The target is a bacterial nucleotidyltransferase domain-containing protein, possibly represented here by a single domain. Its site is a mostly helical surface mixing charged and nonpolar side chains. The binder is an antibody Fv. All structures and binding effects come from computation rather than measurement.

Target sequence: MIFGLSPEQQRYIFTKVVRPLRGLGLKVFCYGSRARGTQKPFSDLDLMIEGSPSLENRRTAASIQEELTEGNFPLKVDLVFLDDFAVSYRPGYEKDKREWPEL

Starting design: VH: EVQLEQSGAELMKPGASVKISCKATGYTSTDNETEWIKQRPGHSLEWIGEIYSGVGYIYYNEKVKGKVTFTADASSNTAYMQLSSLTSEDSAVYYCARDYEDNEYWGQGTTLTVSS VL: DIELTQSPATLSVTPGDSVSLSCRASQSIGNMLHWYQQKSHESPRLLIKYTNELMSGIPSRFSGSGSGTDFTLSINSVETEDFGVYFCQQRLLYPYTFGGGTKLDIK

Modelled complex:
């Protein structure tokens, strides 16, 4: 179990979210309870995007998040760009973050 | 040896429904994504949508919403696509495709002819 | 929808020639582009995934390049078995659209 996800959920998130974002030259990290291993079964999947936050990349990330919702993926997946994250919270994020593994 | 076997050619009347099957053999995983693709004669490939049966996720191309329904049967390792309210625009070859171990496998295609 | 424009529509070559096939996306898709080959009366076959990752069993004379909006499939020293139609597909956003195809004919 990676980030408390089933193998099928891991494959889906990698294919639908991580691979496309990496294809744009961005990096994807898990943070929050699932990165710390303190998640509950229905805890949100919190993902941070590191890299250029161009308008086009922000629109693509928003579209991916909307497609997950429209397809009834069973967990809420939050995509946040690091540049939008408050500077005061970044040390905690850097301590807890975990890179999404290759499948 | 991994293979996707699709159901045979169909000749249908307008307004009918048809169900095309795609059975995977040569591996035992039941939690794979299945994609469906349409190709009319002399036309490019059209992506219809996909089903991730292991997570309960389905996406349909907006162009086919209301016409197409995907289902899957894990026990037989078979995916299905049903087309309803058939018109001549539905006449095409339909393919299924799946990923397995870093490879992509395609069925042989199912020819659907809708004629009055 | 993300549109993919392939050019040329048809390309006639002599065996042994080297060729390049173009695919242009209507918006940046990063490296999220696949290339397929479809021979007459056959299902499509994935040649290259993610711009430049050659699939197992595909001859090394095939290669892919590009990023963003402009992509190229290259075939070094075309062989007679390479006849067919070549399609690009983007996999960034739903629907995963295909290009219109380039037909490769051997003179």
């Amino acid at each position: 179990m990676i980030f408390g996800l089933s193998p099928e959920q891991q494959r889906y998130i990698f294919t639908k979210v991580v691979r496309p974002l990496r294809g744009l030259g961005l990096k994807v990290f898990c943070y929050g309870s699932r990165a710390r291993g303190t998640q509950k079964p229905f805890s949100d999947l919190d993902l941070m995007i590191e890299g250029s936050p161009s308008l086009e990349n922000r629109r693509t990330a928003a579209s991916i998040q909307e497609e997950l919702t429209e397809g009834n993926f069973p967990l809420k997946v939050d995509l946040v760009f690091l540049d939008d994250f408050a500077v005061s919270y970044r040390p905690g994020y850097e301590k807890d973050k975990r890179e999404w593994p290759e499948l | 040896e991994v293979q996707l076997e699709q159901s045979g050619a169909e000749l249908m009347k307008p307004g009918a429904s048809v169900k095309i099957s795609c059975k995977a053999t040569g591996y035992t995983s039941t939690d794979n994504e299945t994609e469906w693709i349409k190709q009319r004669p002399g036309h490019s490939l059209e992506w219809i949508g996909e089903i991730y049966s292991g997570v309960g996720y389905i996406y349909y191309n907006e162009k086919v919403k209301g016409k197409v329904t995907f289902t899957a049967d894990a026990s037989s390792n078979t995916a299905y696509m049903q087309l309803s309210s058939l018109t001549s625009e539905d006449s095409a070859v339909y393919y299924c495709a799946r990923d397995y171990e870093d490879n992509e496998y395609w069925g042989q295609g199912t020819t659907l002819t809708v004629s009055s | 929808d993300i549109e993919l424009t392939q050019s040329p529509a048809t390309l006639s070559v002599t065996p042994g020639d080297s060729v390049s096939l173009s695919c242009r996306a209507s918006q940046s898709i990063g490296n999220m582009l696949h290339w397929y080959q479809q021979k007459s009366h056959e299902s499509p076959r994935l040649l290259i995934k993610y711009t430049n990752e050659l699939m197992s069993g595909i001859p090394s004379r095939f290669s892919g390049s590009g990023s963003g909006t402009d992509f190229t499939l290259s075939i070094n020293s075309v062989e007679t078995e390479d006849f067919g139609v070549y399609f690009c597909q983007q996999r960034l956003l739903y629907p995963y659209t295909f290009g219109g195809g380039t037909k490769l004919d051997i003179k």

Binder residues carry H: (heavy chain) or L: (light chain), and target residues have no prefix. Numbering is sequential along each chain. Initially, CDR-H2 lies against Y12, while the light-chain loops reach R19, P20, G23, T60 and E67. Each variant is made from the template, the best design so far.

## Variant 1

One would expect H:I58Q + L:N31T to bind about as tightly as the template. Either residue at H:58 only grazes G71. In CDR-L1, L:T31 gives up the asparagine's packing on G23 but keeps the backbone-to-backbone hydrogen bond, which needs no particular side chain. The template stays.

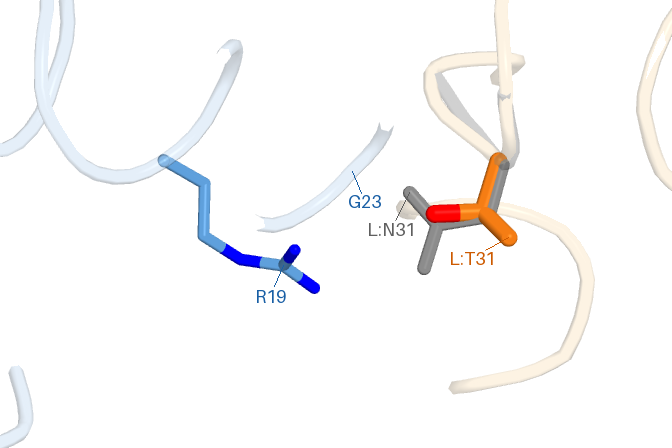
L:N31T beside R19 and G23, with the old side chain gray, the new one orange and target residues blue. In every panel, a dashed line is a polar contact in that particular model; the text goes by what most predictions agree on, which may be fewer bonds.

## Variant 2

With L:S28K + L:L92G, binding is expected to decrease sharply, and no reliable pose emerges. In the template, the L:S28 backbone hydrogen-bonds to E56, and L:L92 in CDR-L3 rests on P20, L24 and T60. Glycine would leave that largely nonpolar patch uncovered, although the lysine may also contribute.

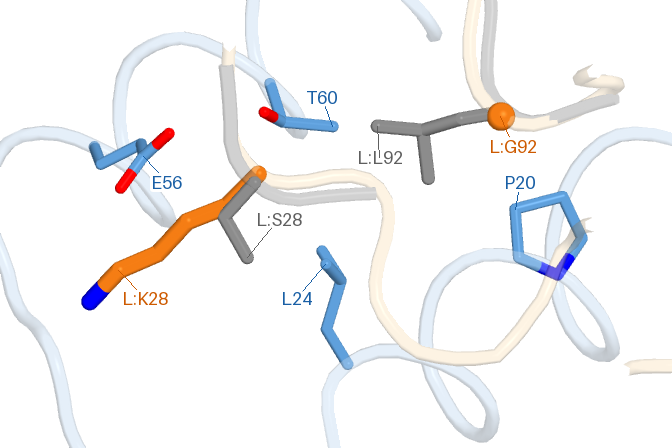
L:S28K + L:L92G overlaid on the template's pose, with P20, L24, E56 and T60.

## Variant 3

H:Y52H + H:Y57I is a keeper, predicted to bind better, and becomes the template. H:H52 retains the packing on Y12. At H:57, tyrosine's hydrogen bonds to Y12 and the E67 backbone, and its contact with G71, give way to isoleucine lying against Y12 and F73. An aliphatic group may suit these aromatic rings, but neither swap is isolated.

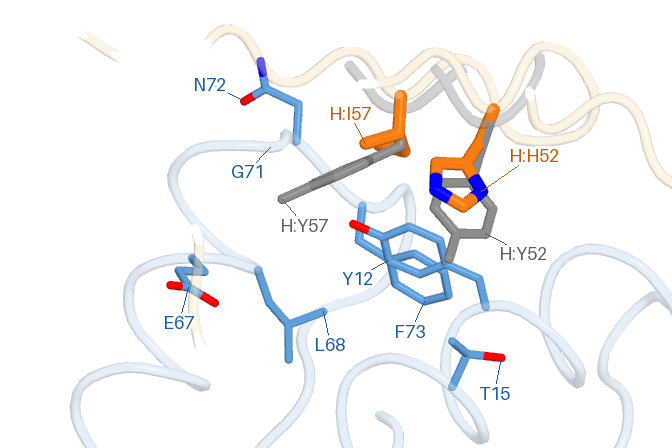
H:Y52H + H:Y57I near Y12, E67, G71 and F73.

## Variant 4

Against the template, L:L92F loses heavily on predicted affinity. The leucine sits against P20, L24 and T60, whereas the phenylalanine variant cannot be placed with confidence. Both residues are hydrophobic, so this patch appears to select for size and shape as well.

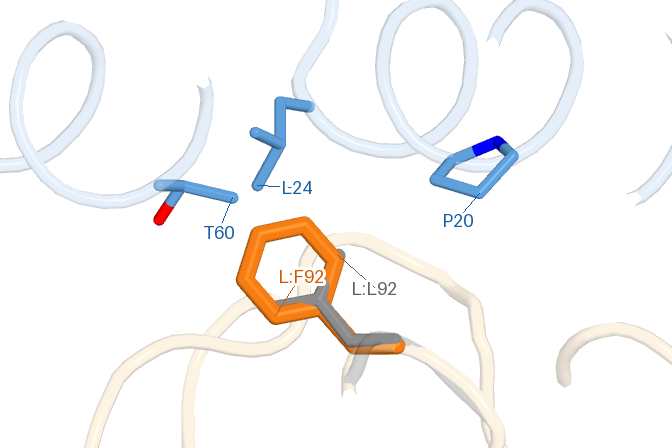
L:L92F overlaid on the template's pose, with P20, L24 and T60.

## Variant 5

One would expect L:M32W + L:Y50E to bind far more weakly, and its pose is uncertain. Flexible L:M32 spreads over R19, P20 and G23, while L:Y50 in CDR-L2 leans on R19. Tryptophan may be too bulky, or glutamate, despite its complementary charge, may be a poor substitute for a ring.

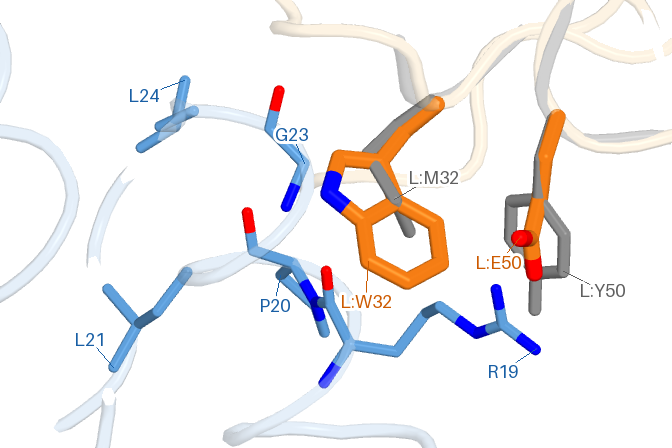
L:M32W + L:Y50E overlaid on the template's pose, with R19, P20 and G23.

## Variant 6

Once H:H52T + L:L93K is introduced, binding is expected to fall steeply. H:T52 still meets Y12. L:L93 packs on S63, but the lysine only brushes S63 and E67, forming no salt bridge. Looser packing there, or the missing ring at H:52, could be responsible.

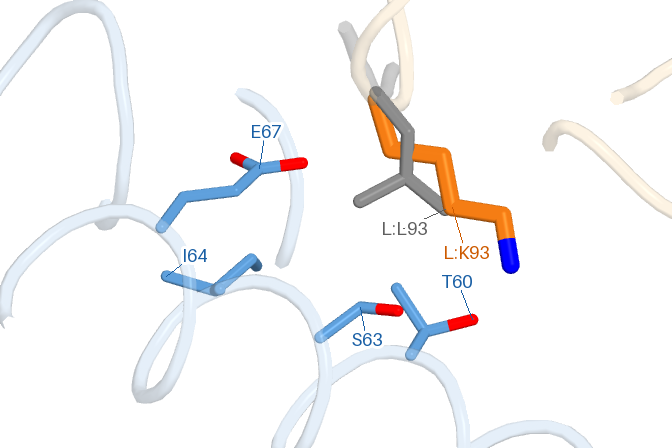
L:L93K near T60, S63, I64 and E67.

## Variant 7

H:D31E brings no predicted gain or loss. The CDR-H1 aspartate hardly reaches R11, while the longer glutamate packs against it and forms a salt bridge. The bridge's benefit may be offset by the cost of ordering and desolvating the charges. The template stays.

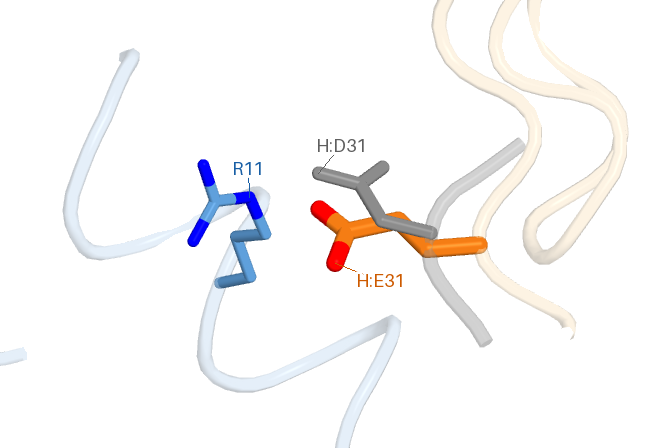
H:D31E beside R11.

## Variant 8

Against the template, L:G30E loses by a wide margin on predicted affinity and yields no dependable pose. The glycine lies just within reach of G23 and L24. A charged side chain probably has neither room nor a partner there.

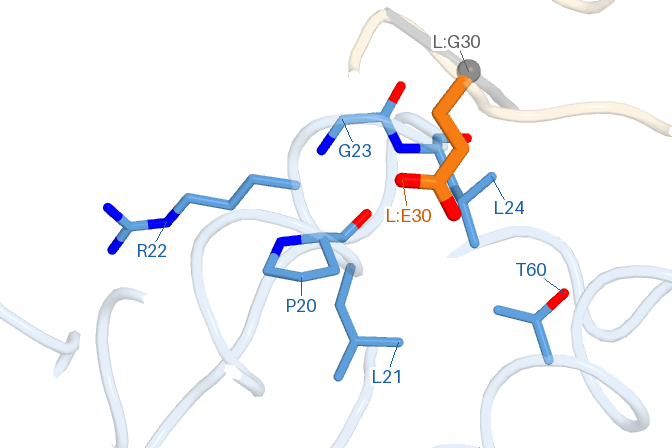
L:G30E overlaid on the template's pose, with P20, G23 and L24.

## Variant 9

One would expect L:Y96L to bind much more weakly than the template. The complex cannot be modelled confidently, although the tyrosine only skims K16. That contact does not explain the loss; the ring may help support CDR-L3.

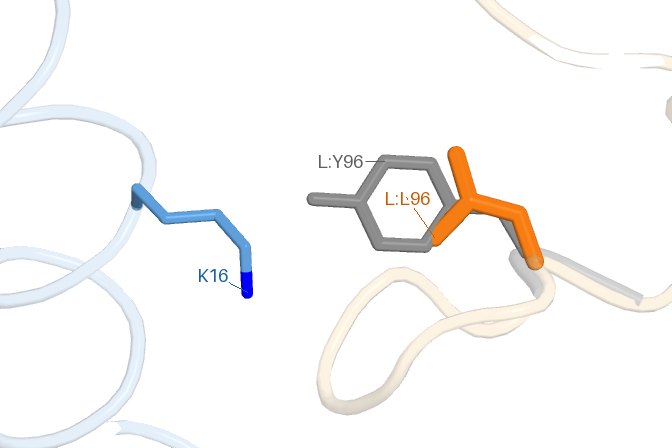
L:Y96L overlaid on the template's pose, with K16.

## Variant 10

With H:D31V + H:N32P, binding is expected to stay about level. A faint contact with R11 passes from H:D31 to H:P32, and L:M32 no longer packs on G23. This stretch of CDR-H1 seems to contribute little, and neither swap is retained.

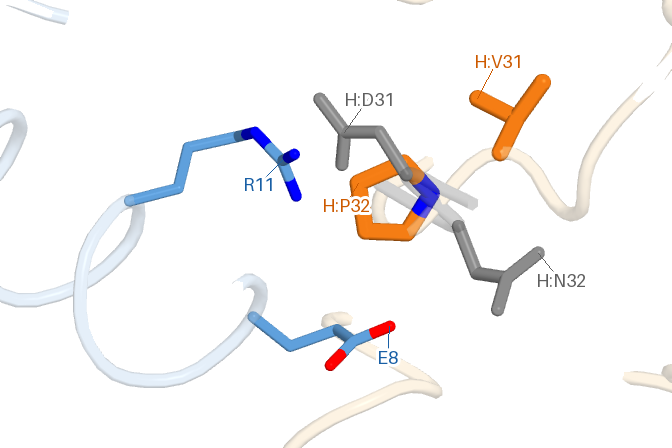
H:D31V + H:N32P near E8 and R11.

## Variant 11

H:I57L + L:Y94R offers no predicted gain or loss and is set aside. H:L57 adds G71 and N72 to the isoleucine's contacts with Y12 and F73. L:R94 preserves the tyrosine's packing on K16 and E67 and its backbone hydrogen bond to E67. It adds a salt bridge with E67 and a hydrogen bond to Y12, but puts positive charge near K16, which may cancel the benefit.

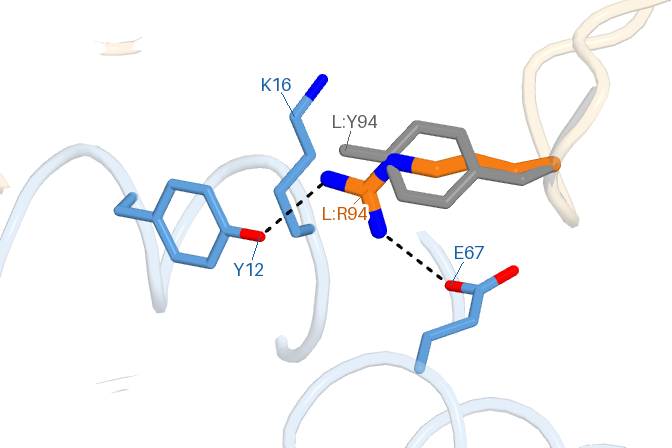
L:Y94R among Y12, K16 and E67.

## Variant 12

Against the template, L:Y94S wins on predicted affinity and is carried forward. Serine gives up the packing on K16 and E67, keeps the backbone hydrogen bond to E67, and adds another through its hydroxyl. Meanwhile, H:H52 and H:Y59 settle against K16, and H:Y59 hydrogen-bonds to Y12. Removing the ring apparently lets CDR-H2 close in.

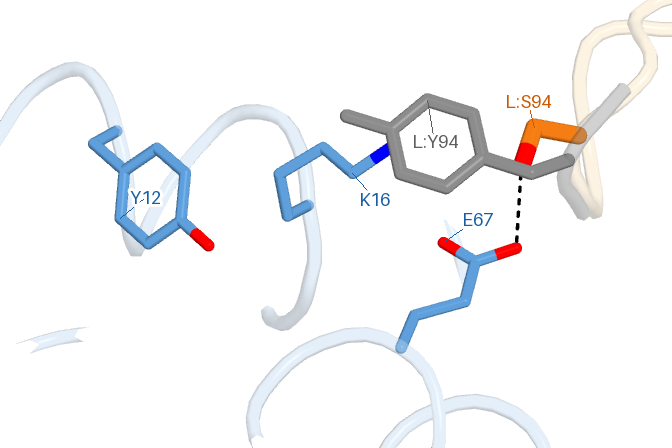
L:Y94S among Y12, K16 and E67.

## Variant 13

One would expect H:D31E to bind about as tightly as the new template, which stays. Here the aspartate packs on E8 and R11 and forms a salt bridge with R11, while the glutamate makes no lasting contact. Gaining this bridge in variant 7 and losing it here both seem to matter little.

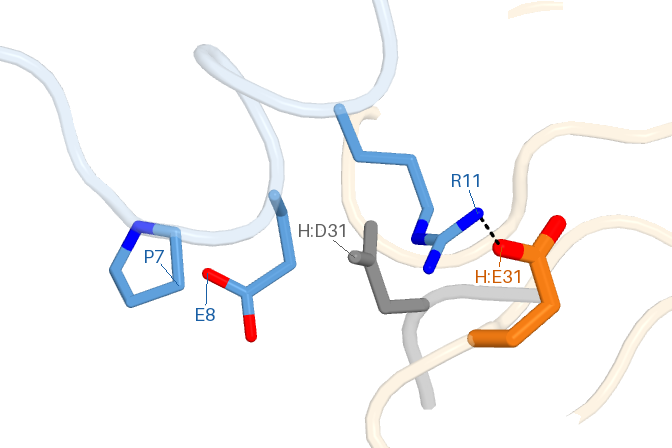
H:D31E near P7, E8 and R11.

## Variant 14

With L:S28G + L:L92F, binding is expected to decrease greatly. L:G28 loses the backbone hydrogen bond to E56. L:F92 meets P20, L24 and T60 as leucine does, but packing disappears between H:H52 and K16 and between L:N31 and G23. Given variant 4, the ring may be wedging the surfaces apart, though the glycine could share the blame.

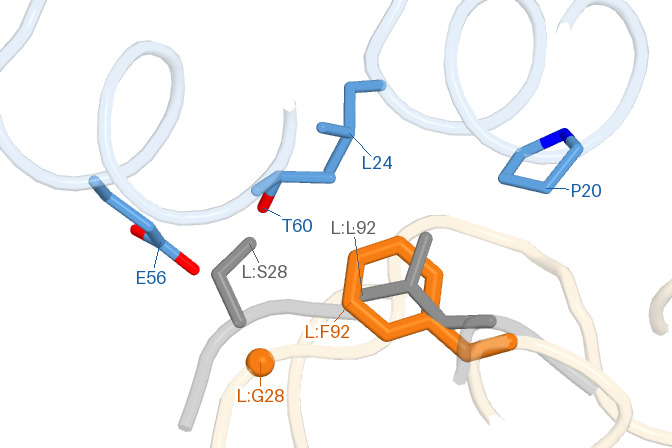
L:S28G + L:L92F near P20, L24, E56 and T60.

## Variant 15

H:D31E + L:G30A is one to drop, predicted to bind far worse. H:E31 trades the R11 salt bridge for contact with like-charged E8. L:A30 presses on G23 and L24, while the backbone hydrogen bonds from L:S28 to E56 and L:N31 to G23 vanish, as does H:H52's packing on K16. Since H:D31E alone is neutral, alanine is the likely cause: even a methyl group seems to displace CDR-L1.

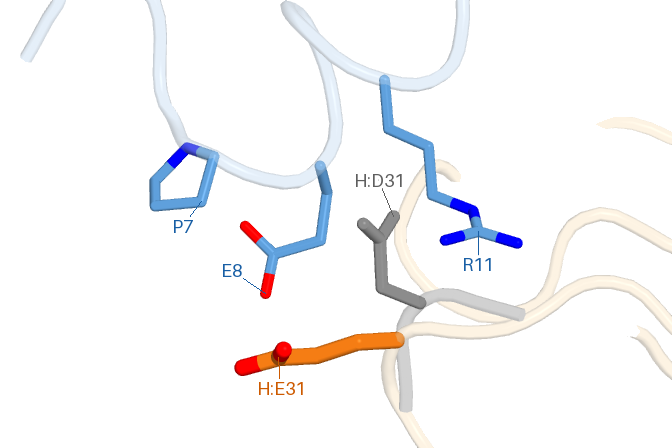
H:D31E near P7, E8 and R11.

## Variant 16

Against the template, H:E50R + L:G30P loses heavily on predicted affinity, with no convincing pose. Arginine replaces the CDR-H2 glutamate that forms a salt bridge with K16, presumably turning attraction into repulsion. Proline constrains the backbone at the sensitive glycine beside G23 and L24. Either could account for the loss.

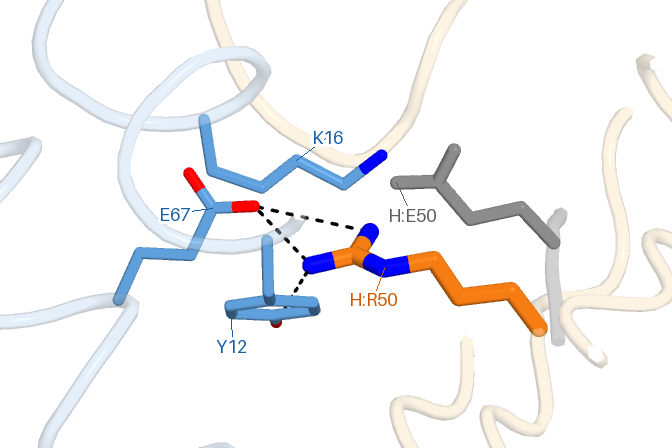
H:E50R overlaid on the template's pose, with Y12, K16 and E67.

## Variant 17

One would expect H:H52W + L:T51A to bind more tightly, and it becomes the template. Histidine touches Y12 and K16, while the broader tryptophan also covers R11 and T15 along the same helix. Neither residue at L:51 makes a stable target contact. Tryptophan is therefore the likelier source of the gain, although it is not tested alone.

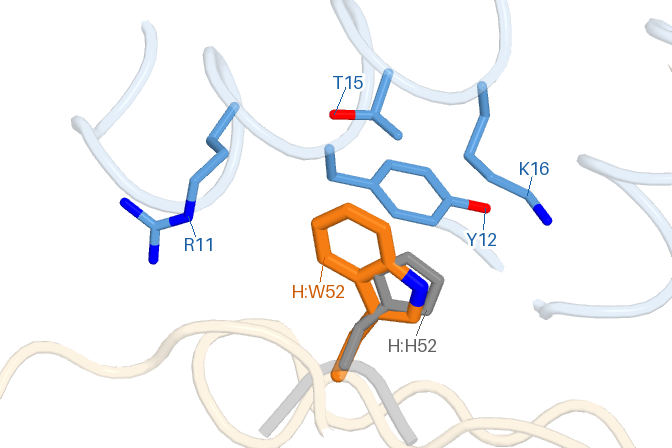
H:H52W against R11, Y12, T15 and K16.

## Variant 18

With L:I29V + L:Y50F, binding is expected to stay roughly level, so the template stands. L:I29 grazes G23 and L24, and valine grazes only L24. L:F50 leans on R19 as tyrosine does, suggesting that the hydroxyl is dispensable.

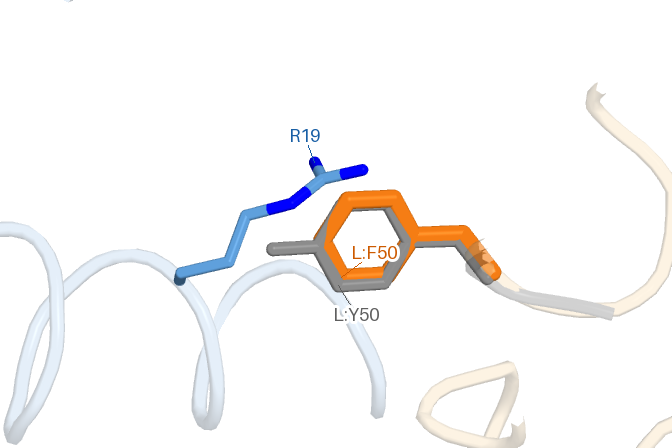
L:Y50F beside R19.

## Final design

The best design is variant 17, which differs from the start by H:Y52W + H:Y57I + L:T51A + L:Y94S. It is predicted to bind far better than the start, with a confidently modelled interface.

Final sequence: VH: EVQLEQSGAELMKPGASVKISCKATGYTSTDNETEWIKQRPGHSLEWIGEIWSGVGIIYYNEKVKGKVTFTADASSNTAYMQLSSLTSEDSAVYYCARDYEDNEYWGQGTTLTVSS VL: DIELTQSPATLSVTPGDSVSLSCRASQSIGNMLHWYQQKSHESPRLLIKYANELMSGIPSRFSGSGSGTDFTLSINSVETEDFGVYFCQQRLLSPYTFGGGTKLDIK

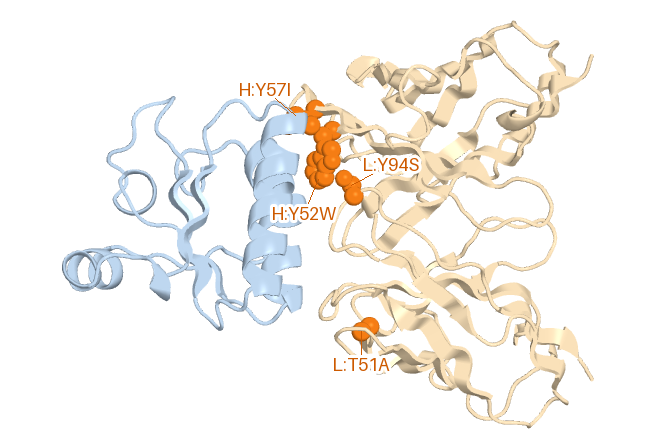
The final complex, with the target pale blue, the binder pale orange and side chains that differ from the start as orange spheres.

## What the target wants

On the heavy chain, the predictions favor a broad aromatic at H:52 across R11, Y12, T15 and K16, and a branched aliphatic at H:57 against Y12 and F73, though both come from paired swaps. K16 is best left with its salt bridge to H:E50, packing from H:Y59 and a hydrogen bond from L:Y96. At L:94, a small hydrogen-bonding side chain suits E67 and appears to leave room for CDR-H2.

Around P20, G23 and L24, the predictions favor the original close fit: glycine at L:30, methionine at L:32 and leucine at L:92. They also support keeping leucine at L:93, a ring at L:50 against R19, and the CDR-L1 backbone hydrogen bonds to G23 and E56.

The changes to avoid are any side chain at L:30, phenylalanine at L:92 and leucine at L:96. Paired swaps also cast doubt on glycine at L:92, added bulk at L:32 and positive charge at H:50 or L:93. Added salt bridges to R11 or E67 bring no predicted gain, so fit appears to matter more here than extra charge pairs.